# Substitutions in a nanobody directed at a family 16 glycosyl hydrolase

The target is a family 16 glycosyl hydrolase from Pseudomonadota, possibly one domain of a larger protein. The binder is a nanobody (VHH) of 123 residues.

Target sequence: MILQSNSKLIFEDNFDGPALDINKWLPNYLPHWSSLELSAASYEITDKKLRLFISENQQYWSPEFDGENKVSGIQTGHFAGPLNSPHGQHRFRAGLTVKSEVPEMQLFLPQYCRLDIRVRAKLKPWNLAALWLIGFEDQPDHSGEITVFEIFGKSATEKEAQVGRGIKRINDPLLKDEFDDSVLPIDVSDWHVYSIDWSPNKIDFFTDGELVTTTTQSPNYPMQLMLNFYEFPHSGPKTPEQDAWMEVDFIRCFAQSE

Starting nanobody: QVQLQESGGGLVQAGSSLRLACAATGSISSIQFMGWYRQAPGKQRGMVAIISNSGITMYADSVKGRFTISRDNAKNTVYLQMNSLKPEDTATYYCHANDRLKSGVVTFGESYWGQGTQVTVSS

Folding the sequences together gives this model.
Amino acid sequence: MILQSNSKLIFEDNFDGPALDINKWLPNYLPHWSSLELSAASYEITDKKLRLFISENQQYWSPEFDGENKVSGIQTGHFAGPLNSPHGQHRFRAGLTVKSEVPEMQLFLPQYCRLDIRVRAKLKPWNLAALWLIGFEDQPDHSGEITVFEIFGKSATEKEAQVGRGIKRINDPLLKDEFDDSVLPIDVSDWHVYSIDWSPNKIDFFTDGELVTTTTQSPNYPMQLMLNFYEFPHSGPKTPEQDAWMEVDFIRCFAQSE
Amino acid sequence: QVQLQESGGGLVQAGSSLRLACAATGSISSIQFMGWYRQAPGKQRGMVAIISNSGITMYADSVKGRFTISRDNAKNTVYLQMNSLKPEDTATYYCHANDRLKSGVVTFGESYWGQGTQVTVSS
């Protein structure tokens, strides 16, 4: 148990409104490397749950830079440089240029927090469900990633799942990749709570309240949430929407002060 | 770069067994998944079996209980033991590998394919 009674709630979404709260989420995935049309998420809110999925007619999110991958993602911030420039958040490969001018957004940019998210997922082998934080890049070097969970359908069964978490350097020279993808004895199609306790000197990672791993690499800059469901190239007919998705019951963040 | 070399295909009678091997060379330390896919004439390539870097396995329903995927880390080799072969298992079998994601962006790690090995099961 890591939450204390004096922790201040600084962000919450229980998905209990009739629509996604656009004051909290941009329902597009890194649109500066693509377009608002191609990067738009497929999602629905039903019975007080957010469901992210890949719709039947959904397009590749960035065919020029990321090939035949489809993503439904929602994010709490956005920053990019001018059209055709190489400047923007999360430069994930050489040769990126800004394809869309999307206004800067600072919807929720924590620096140090306890985060809890309650999730279940129905995954095919070609799916990935993930929550990660990336630097807002108030400076280009502030570009690291904290992975809260990264769950591939290829390594999730009814008895156990490989759940990735840790630090990815990206373009931050003060970080090094440090990633744990230990097998947990869980069925990810059941509800689980994934958590981090992100403090100045360390990050603790939890599943269902139990500590899984700790790192002493703690980014010291504002970061934004990236909540994503993926479909990779695969053979055969389109997966029915009811057969592959990620659902979120709630996400909550608490300040570390006090 | 990762290079994948398959071996072990052939022509066998129904009910027989075969063992396919796939040796991986090159920049293999980042490989997160390896596995086998197959393609029969006129059909799309489909997953047969996958093994993760931590040993979790996944099988297509049509092969569960008959095929076993395993990994020899010392040799960087993945095996597919195929028992109780049926004519429906006739296909070209391809070894496949994926790298780990370097970022949270979908640039799902590099995907590598072997040349394929033919398995033919006669009745």
């Amino acid at each position: 148990m890591i939450l204390q009674s004096n922790s201040k709630l600084i962000f919450e979404d229980n998905f209990d409104g009739p629509a996604l709260d656009i004051n909290k989420w941009l329902p597009n995935y890194l649109p500066h490397w693509s377009s608002l049309e191609l990067s738009a998420a497929s999602y629905e809110i039903t019975d007080k749950k957010l469901r992210l999925f890949i719709s039947e007619n959904q397009q590749y999110w960035s065919p020029e830079f990321d090939g035949e991958n489809k993503v439904s993602g929602i994010q709490t911030g956005h920053f990019a440089g001018p059209l055709n420039s190489p400047h923007g958040q999360h430069r994930f490969r050489a040769g990126l240029t800004v394809k869309s001018e999307v206004p800067e957004m600072q919807l929720f940019l924590p620096q140090y927090c306890r985060l809890d998210i309650r999730v279940r997922a129905k995954l095919k082998p070609w799916n990935l469900a993930a929550l990660w934080l990336i630097g807002f890049e108030d400076q280009p070097d502030h570009s690291g990633e904290i992975t809260v969970f990264e769950i591939f359908g290829k390594s999730a069964t009814e008895k156990e799942a490989q759940v990735g978490r840790g630090i990815k350097r990206i373009n931050d020279p003060l970080l090094k990749d440090e990633f744990d993808d230990s097998v947990l004895p869980i069925d990810v199609s059941d509800w689980h709570v994934y958590s981090i306790d992100w403090s100045p000197n360390k990050i603790d990672f939890f599943t269902d309240g139990e500590l899984v791993t700790t790192t002493t690499q703690s980014p010291n800059y504002p970061m934004q949430l990236m909540l994503n469901f993926y479909e990779f190239p695969h053979s055969g007919p389109k997966t029915p929407e009811q057969d592959a998705w990620m659902e979120v019951d709630f996400i909550r963040c608490f300040a570390q002060s006090e | 770069q990762v290079q994948l070399q398959e071996s072990g295909g052939g022509l066998v009678q129904a009910g027989s067994s075969l063992r396919l091997a796939c040796a991986a060379t090159g920049s293999i330390s980042s490989i997160q998944f390896m596995g086998w896919y197959r393609q029969a004439p006129g059909k799309q390539r489909g997953m047969v079996a996958i093994i993760s870097n931590s040993g979790i396995t996944m099988y297509a329903d049509s092969v569960k209980g008959r095929f076993t995927i395993s990994r020899d880390n010392a040799k960087n080799t993945v095996y597919l033991q195929m028992n109780s072969l049926k004519p429906e298992d006739t296909a070209t079998y391809y070894c496949h590998a994926n790298d780990r994601l370097k970022s949270g962006v979908v640039t799902f790690g590099e995907s590598y394919w072997g040349q394929g090995t033919q398995v033919t099961v006669s009745s």

The site consists of strands and their adjoining loops. It offers the target's aromatic F92, F152, Y230 and F232 alongside the polar D66, K154, Q162 and D181. All three of the nanobody's CDR loops reach it, as do framework residues Q44 and R45. Numbering is sequential along each chain and follows no antibody scheme.

Nothing here is measured in a laboratory: both the structures and the effects are computed. Each step changes the nanobody and is compared with the current lead, initially the starting design.

## Step 1: F33E and L101D

F33E with L101D lowers computed binding sharply. In the lead, F33 of CDR1 rests against the target's F152, K154 and S155, and L101 of CDR3 also meets F152. The variant cannot be placed reliably. Two carboxylates are probably poor replacements for hydrophobic groups around an aromatic ring.

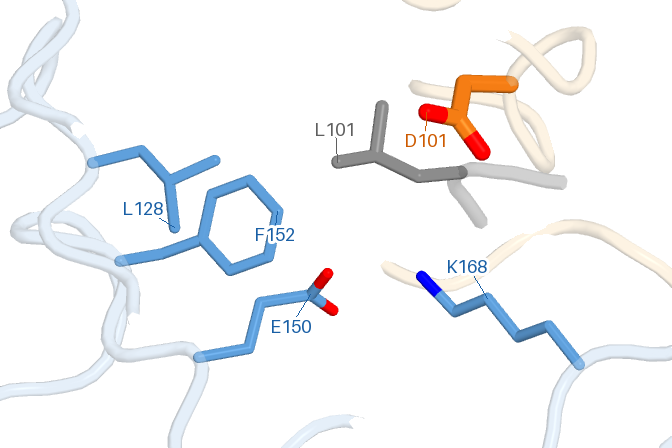
L101D is shown near target L128, E150, F152 and K168, with the old side chain gray, the new one orange and target residues blue. The close-ups each come from a single predicted structure, whose polar contacts are dashed; the description keeps to bonds found in a majority of the models.

## Step 2: F33Y and G104L

The pair F33Y and G104L ranks far lower. Tyrosine keeps the ring at position 33 and adds a hydroxyl. Leucine adds bulk at G104 in CDR3, whose backbone hydrogen-bonds to the target's Y29, E145 and Y230. No dependable pose emerges. Crowding at 104 is plausible, although the hydroxyl may also contribute.

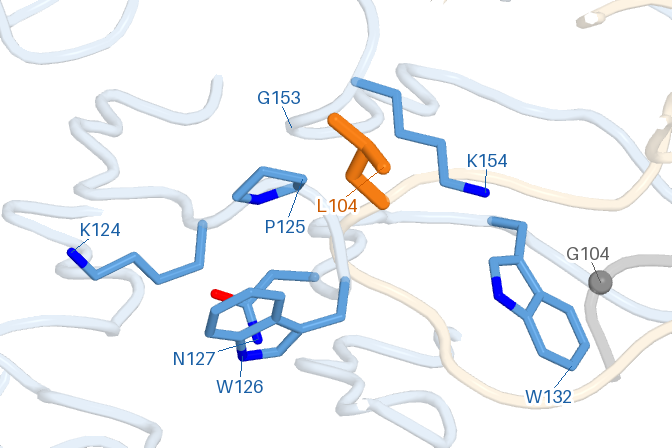
G104L is shown with target residues including P125, W126, W132 and K154.

## Step 3: Q32H and F33L

With Q32H and F33L, predicted affinity falls. Both original CDR1 residues lie against the target's F152. The variant docks differently, with L33 on the target's M105 and H32 only grazing E104, M105 and Q106. The move suggests that the altered pair no longer holds CDR1 at its original patch.

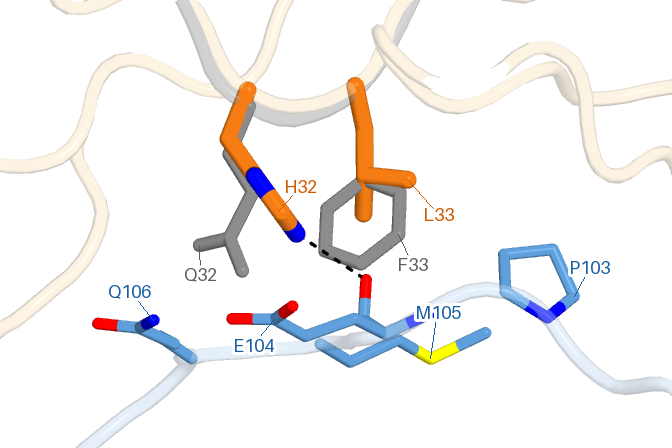
Q32H and F33L are shown beside target P103, E104, M105 and Q106.

## Step 4: K102W and G104K

Combining K102W with G104K sends computed binding far down. K102 in CDR3 only brushes the target's K168 and I170, so it has little contact to lose, whereas G104 supplies backbone hydrogen bonds. The variant's placement is uncertain. Either the large indole or the long, charged lysine could prevent the loop from seating.

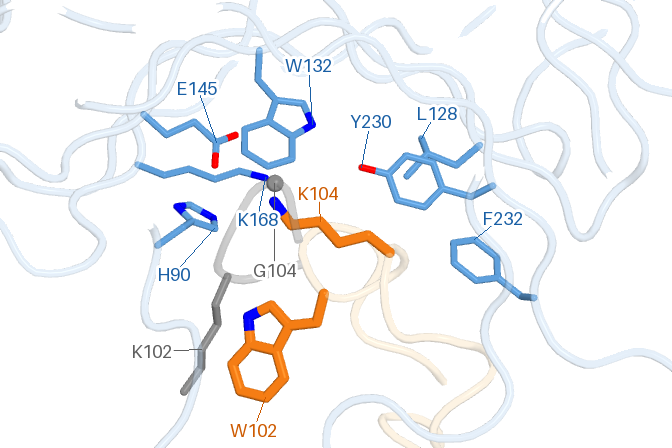
K102W and G104K are shown with target residues including W132, E145, K168 and Y230.

## Step 5: S52N and G104P

S52N plus G104P produces a large fall in predicted affinity, and the pose shifts. In CDR2, N52 keeps the serine's hydrogen bond to the target's Q162 and adds one to S155. P104, however, loses the glycine's hydrogen bonds and merely skims the target's F92. Binder N98 also loses its bond to K154, and binder V105 leaves H90. Proline lacks an amide hydrogen and restricts the backbone, making it the likelier cause.

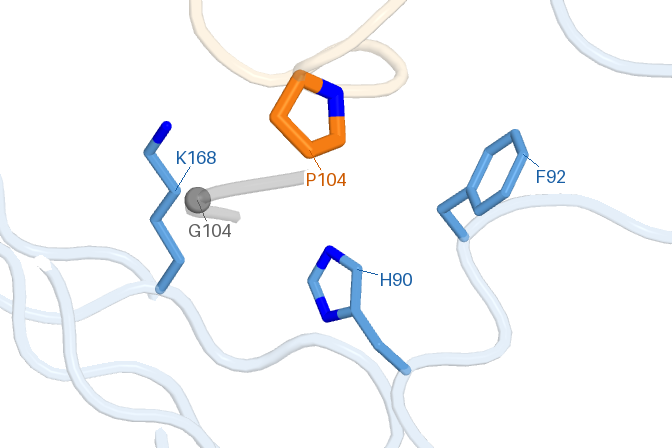
G104P is shown near target H90, F92 and K168.

## Step 6: N53R and V106P

The variant carrying N53R and V106P ranks much lower. N53 in CDR2 hydrogen-bonds to the target's Q162 and D181, while V106 in CDR3 sits against Y230 and F232. The new contacts cannot be assigned with confidence. Arginine may be too long for the polar site despite the nearby acid, and proline may distort CDR3.

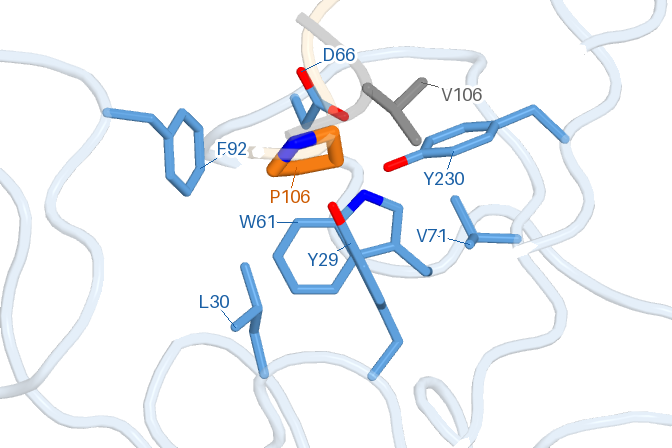
V106P is shown with target residues including W61, D66, F92 and Y230.

## Step 7: F33P and G104D

After F33P and G104D, computed binding goes down steeply, and no reliable complex is predicted. Proline removes the ring that meets the target's F152. Aspartate introduces a negative charge where the glycine backbone bonds to the target's E145, so repulsion may add to a poor fit.

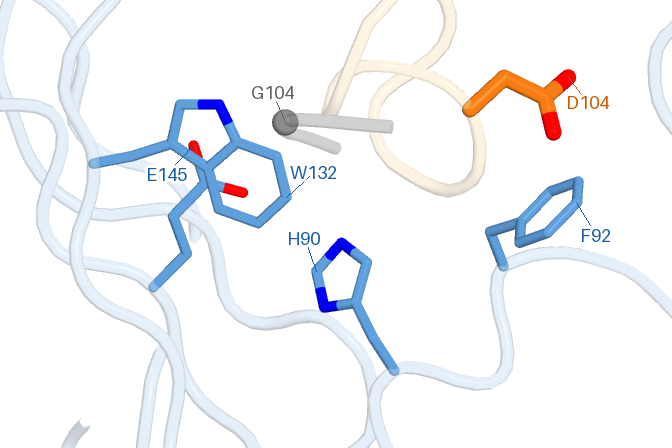
G104D is shown near target H90, F92, W132 and E145.

## Step 8: I50Y and S52M

I50Y and S52M together cut predicted affinity severely. In the lead's CDR2, I50 leans on the target's K154 and S52 hydrogen-bonds to Q162. Both replacements are larger, and methionine lacks the serine hydroxyl. The variant has no trustworthy pose, possibly because this face of CDR2 has little spare room.

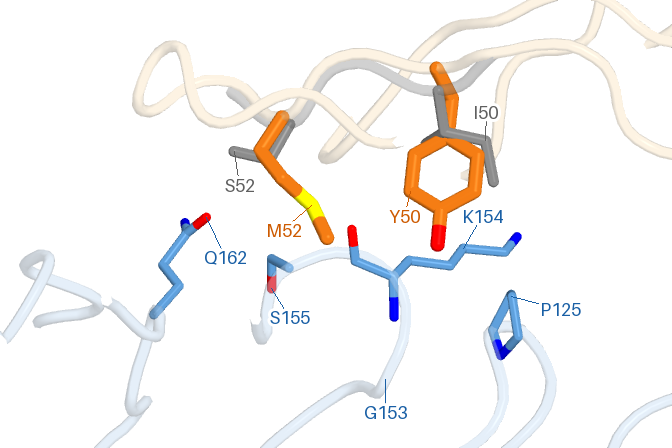
I50Y and S52M are shown near target P125, K154, S155 and Q162.

## Step 9: S54N and M58L

With S54N and M58L, predicted affinity rises, and this variant becomes the current lead. In CDR2, S54 touches and hydrogen-bonds to the target's Q162. N54 keeps the packing but bonds instead to both the backbone and side chain of D181, which its longer amide may be better able to reach. L58 retains the methionine's contact with the target's P125 but not with K154.

Elsewhere, binder R100 gains contact with F179, while binder Q44 loses its bond to the G236 backbone and binder I56 leaves Q162. The bonds to D181 could explain the gain, but neither substitution is tested alone.

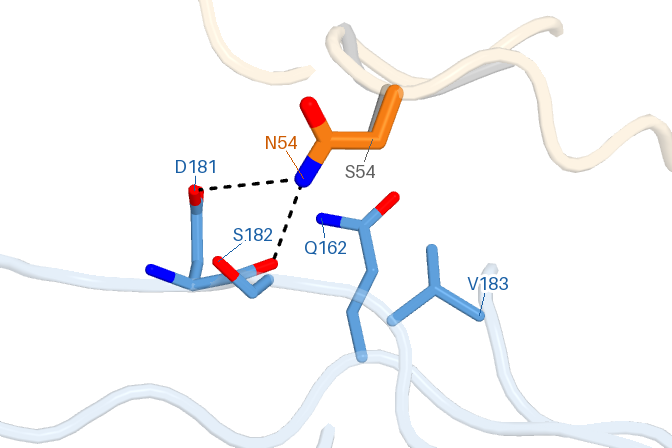
S54N is shown beside target Q162, D181, S182 and V183.

## Step 10: N54D and S103T

N54D with S103T ranks far below the current lead. Aspartate resembles asparagine in shape, but it cannot donate the same hydrogen bonds and would put a negative charge beside the target's D181. Threonine adds a methyl at S103 in CDR3, which only lightly touches the target's F92, E145, K168 and I170. With no credible pose to inspect, the charge mismatch remains a likely but unconfirmed explanation.

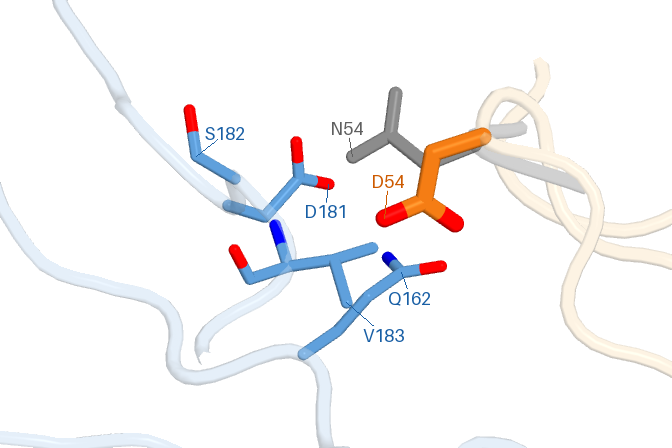
N54D is shown beside target Q162, D181, S182 and V183.

## Step 11: K102T and T107G

K102T and T107G leave computed binding essentially unchanged, and the lead is retained. Like the lysine, T102 stays at the margin of the target's K168 and I170, and it also brushes D177. T107 rests on the target's D66, whereas G107 makes only faint contact with D66, N69, F152 and F232. Neither original CDR3 side chain appears essential, unless the two effects cancel.

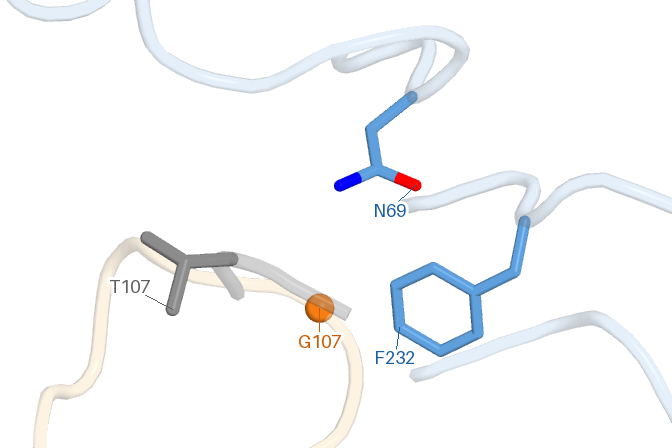
T107G is shown near target N69 and F232.

## Step 12: F33L and G104A

For F33L with G104A, predicted affinity falls a long way, and the pose is unresolved. Leucine is hydrophobic but lacks the flat ring that lies against the target's F152. Alanine adds just a methyl where the lead's glycine backbone bonds to the target's E145 and Y230. Even this may be too much for a tight turn, though F33L could account for the loss.

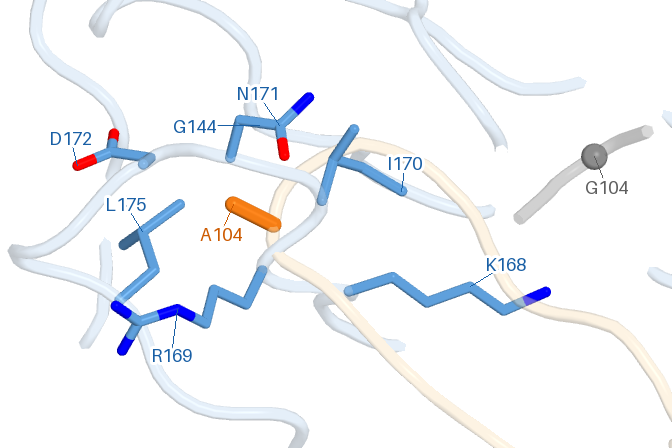
G104A is shown with target residues including G144, K168, R169 and I170.

## Step 13: F33L and S103G

Pairing F33L with S103G also drives computed binding far down, with no convincing placement. This time G104 is intact, and the serine removed has only slight target contacts. That points toward the loss of F33 packing on the target's F152, K154 and S155, although a second glycine could also loosen CDR3.

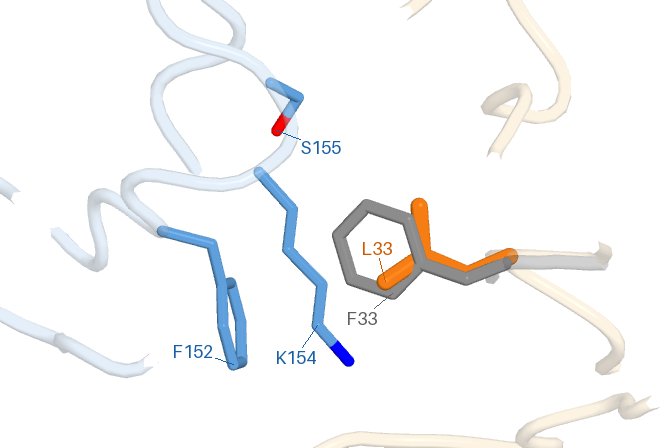
F33L is shown beside target F152, K154 and S155.

## Step 14: R100Y and V105M

R100Y with V105M ranks higher and becomes the current lead, carrying S54N and M58L forward. In CDR3, R100 forms a salt bridge with the target's D181 and touches F179. Y100 gives these up to lie against the target's F152 and F232. M105 contacts the target's H90, as valine does, and binder Q44 regains its bond to the G236 backbone. Aromatic packing may be worth more here than the salt bridge, but methionine could share the credit.

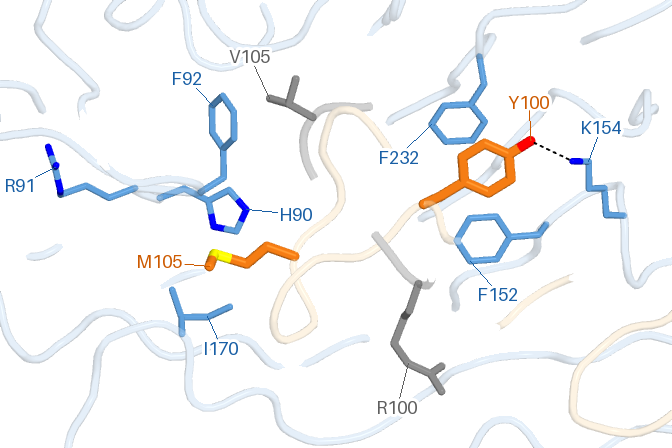
R100Y and V105M are shown with target residues including H90, F92, F152 and F232.

## Step 15: Y100K and F108I

Computed binding goes down with Y100K and F108I. K100 makes no lasting target contact in place of the tyrosine's packing on F152 and F232. In the lead, F108 of CDR3 rests on the target's D66 and bonds to it through its backbone. I108 instead meets F152 and F232, apparently without making up for the lost ring and the D66 contacts.

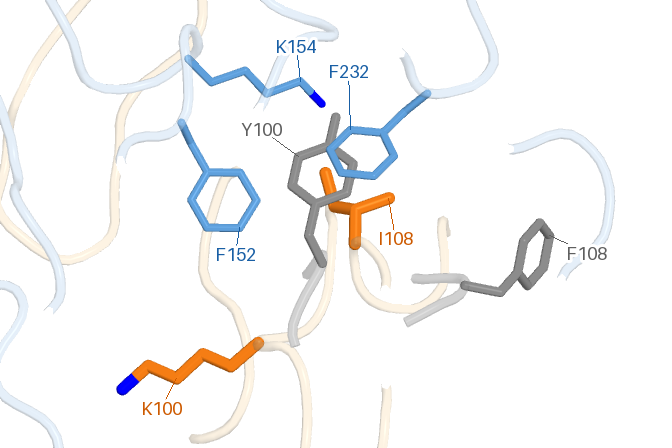
Y100K and F108I are shown near target F152, K154 and F232.

## Step 16: F33V and Y100D

F33V and Y100D bring a steep fall in predicted affinity. Both rings that meet the target's F152 are removed, and the nanobody adopts a different pose. V33 lies on the target's P86, while D100 forms a salt bridge with R91, touches A94 and bonds to the G95 backbone. These new contacts seem a poor exchange for the aromatic cluster.

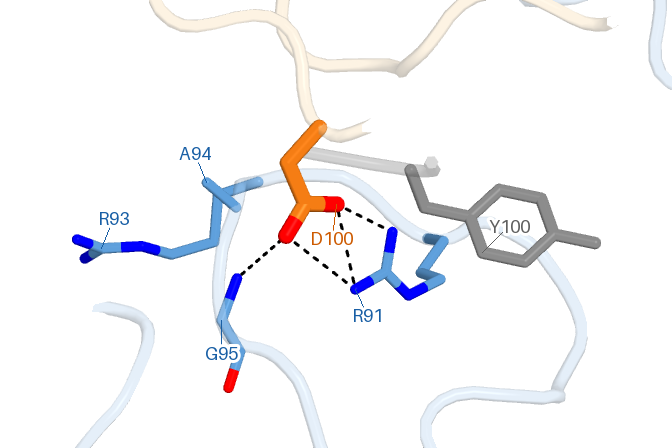
Y100D is shown near target R91, R93, A94 and G95.

## The final design

The best design is the lead from step 14, carrying S54N, M58L, R100Y and V105M. It ranks far higher than the starting nanobody, and its interface is predicted with confidence.

Final nanobody: QVQLQESGGGLVQAGSSLRLACAATGSISSIQFMGWYRQAPGKQRGMVAIISNNGITLYADSVKGRFTISRDNAKNTVYLQMNSLKPEDTATYYCHANDYLKSGMVTFGESYWGQGTQVTVSS

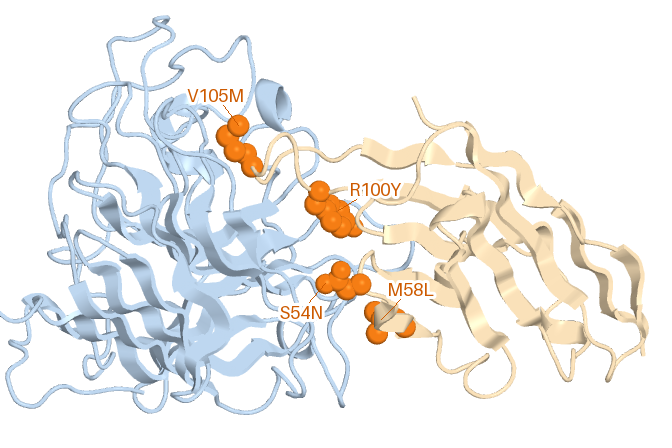
The final complex is shown with the target pale blue, the binder pale orange and the side chains that differ from the start as orange spheres.

## What the predictions favor for this target

The predictions favor aromatic and hydrophobic side chains around the target's F152 and F232. Binder F33, Y100 and L101 gather on F152 together with Q32, while Y100 and V106 cover F232. Nearby, binder M105 meets H90 and F108 meets D66. Binder positions 102 and 107 appear more tolerant.

At the target's Q162 and D181, compact, neutral hydrogen-bonding residues are favored, as in binder S52, N53 and N54. Aliphatic I50, I56 and L58 of the binder pack alongside them, and binder N98 bonds to the target's K154.

Every variant that replaces binder F33 or G104 ranks lower, so keeping both is the cautious choice, although each is only ever changed alongside another position. The predictions also argue against acids at binder positions 54, 100 and 101, lysine at 100, added bulk at 50, 52 and 53, and proline within the contacting stretch of CDR3. These preferences are likewise inferred from paired substitutions.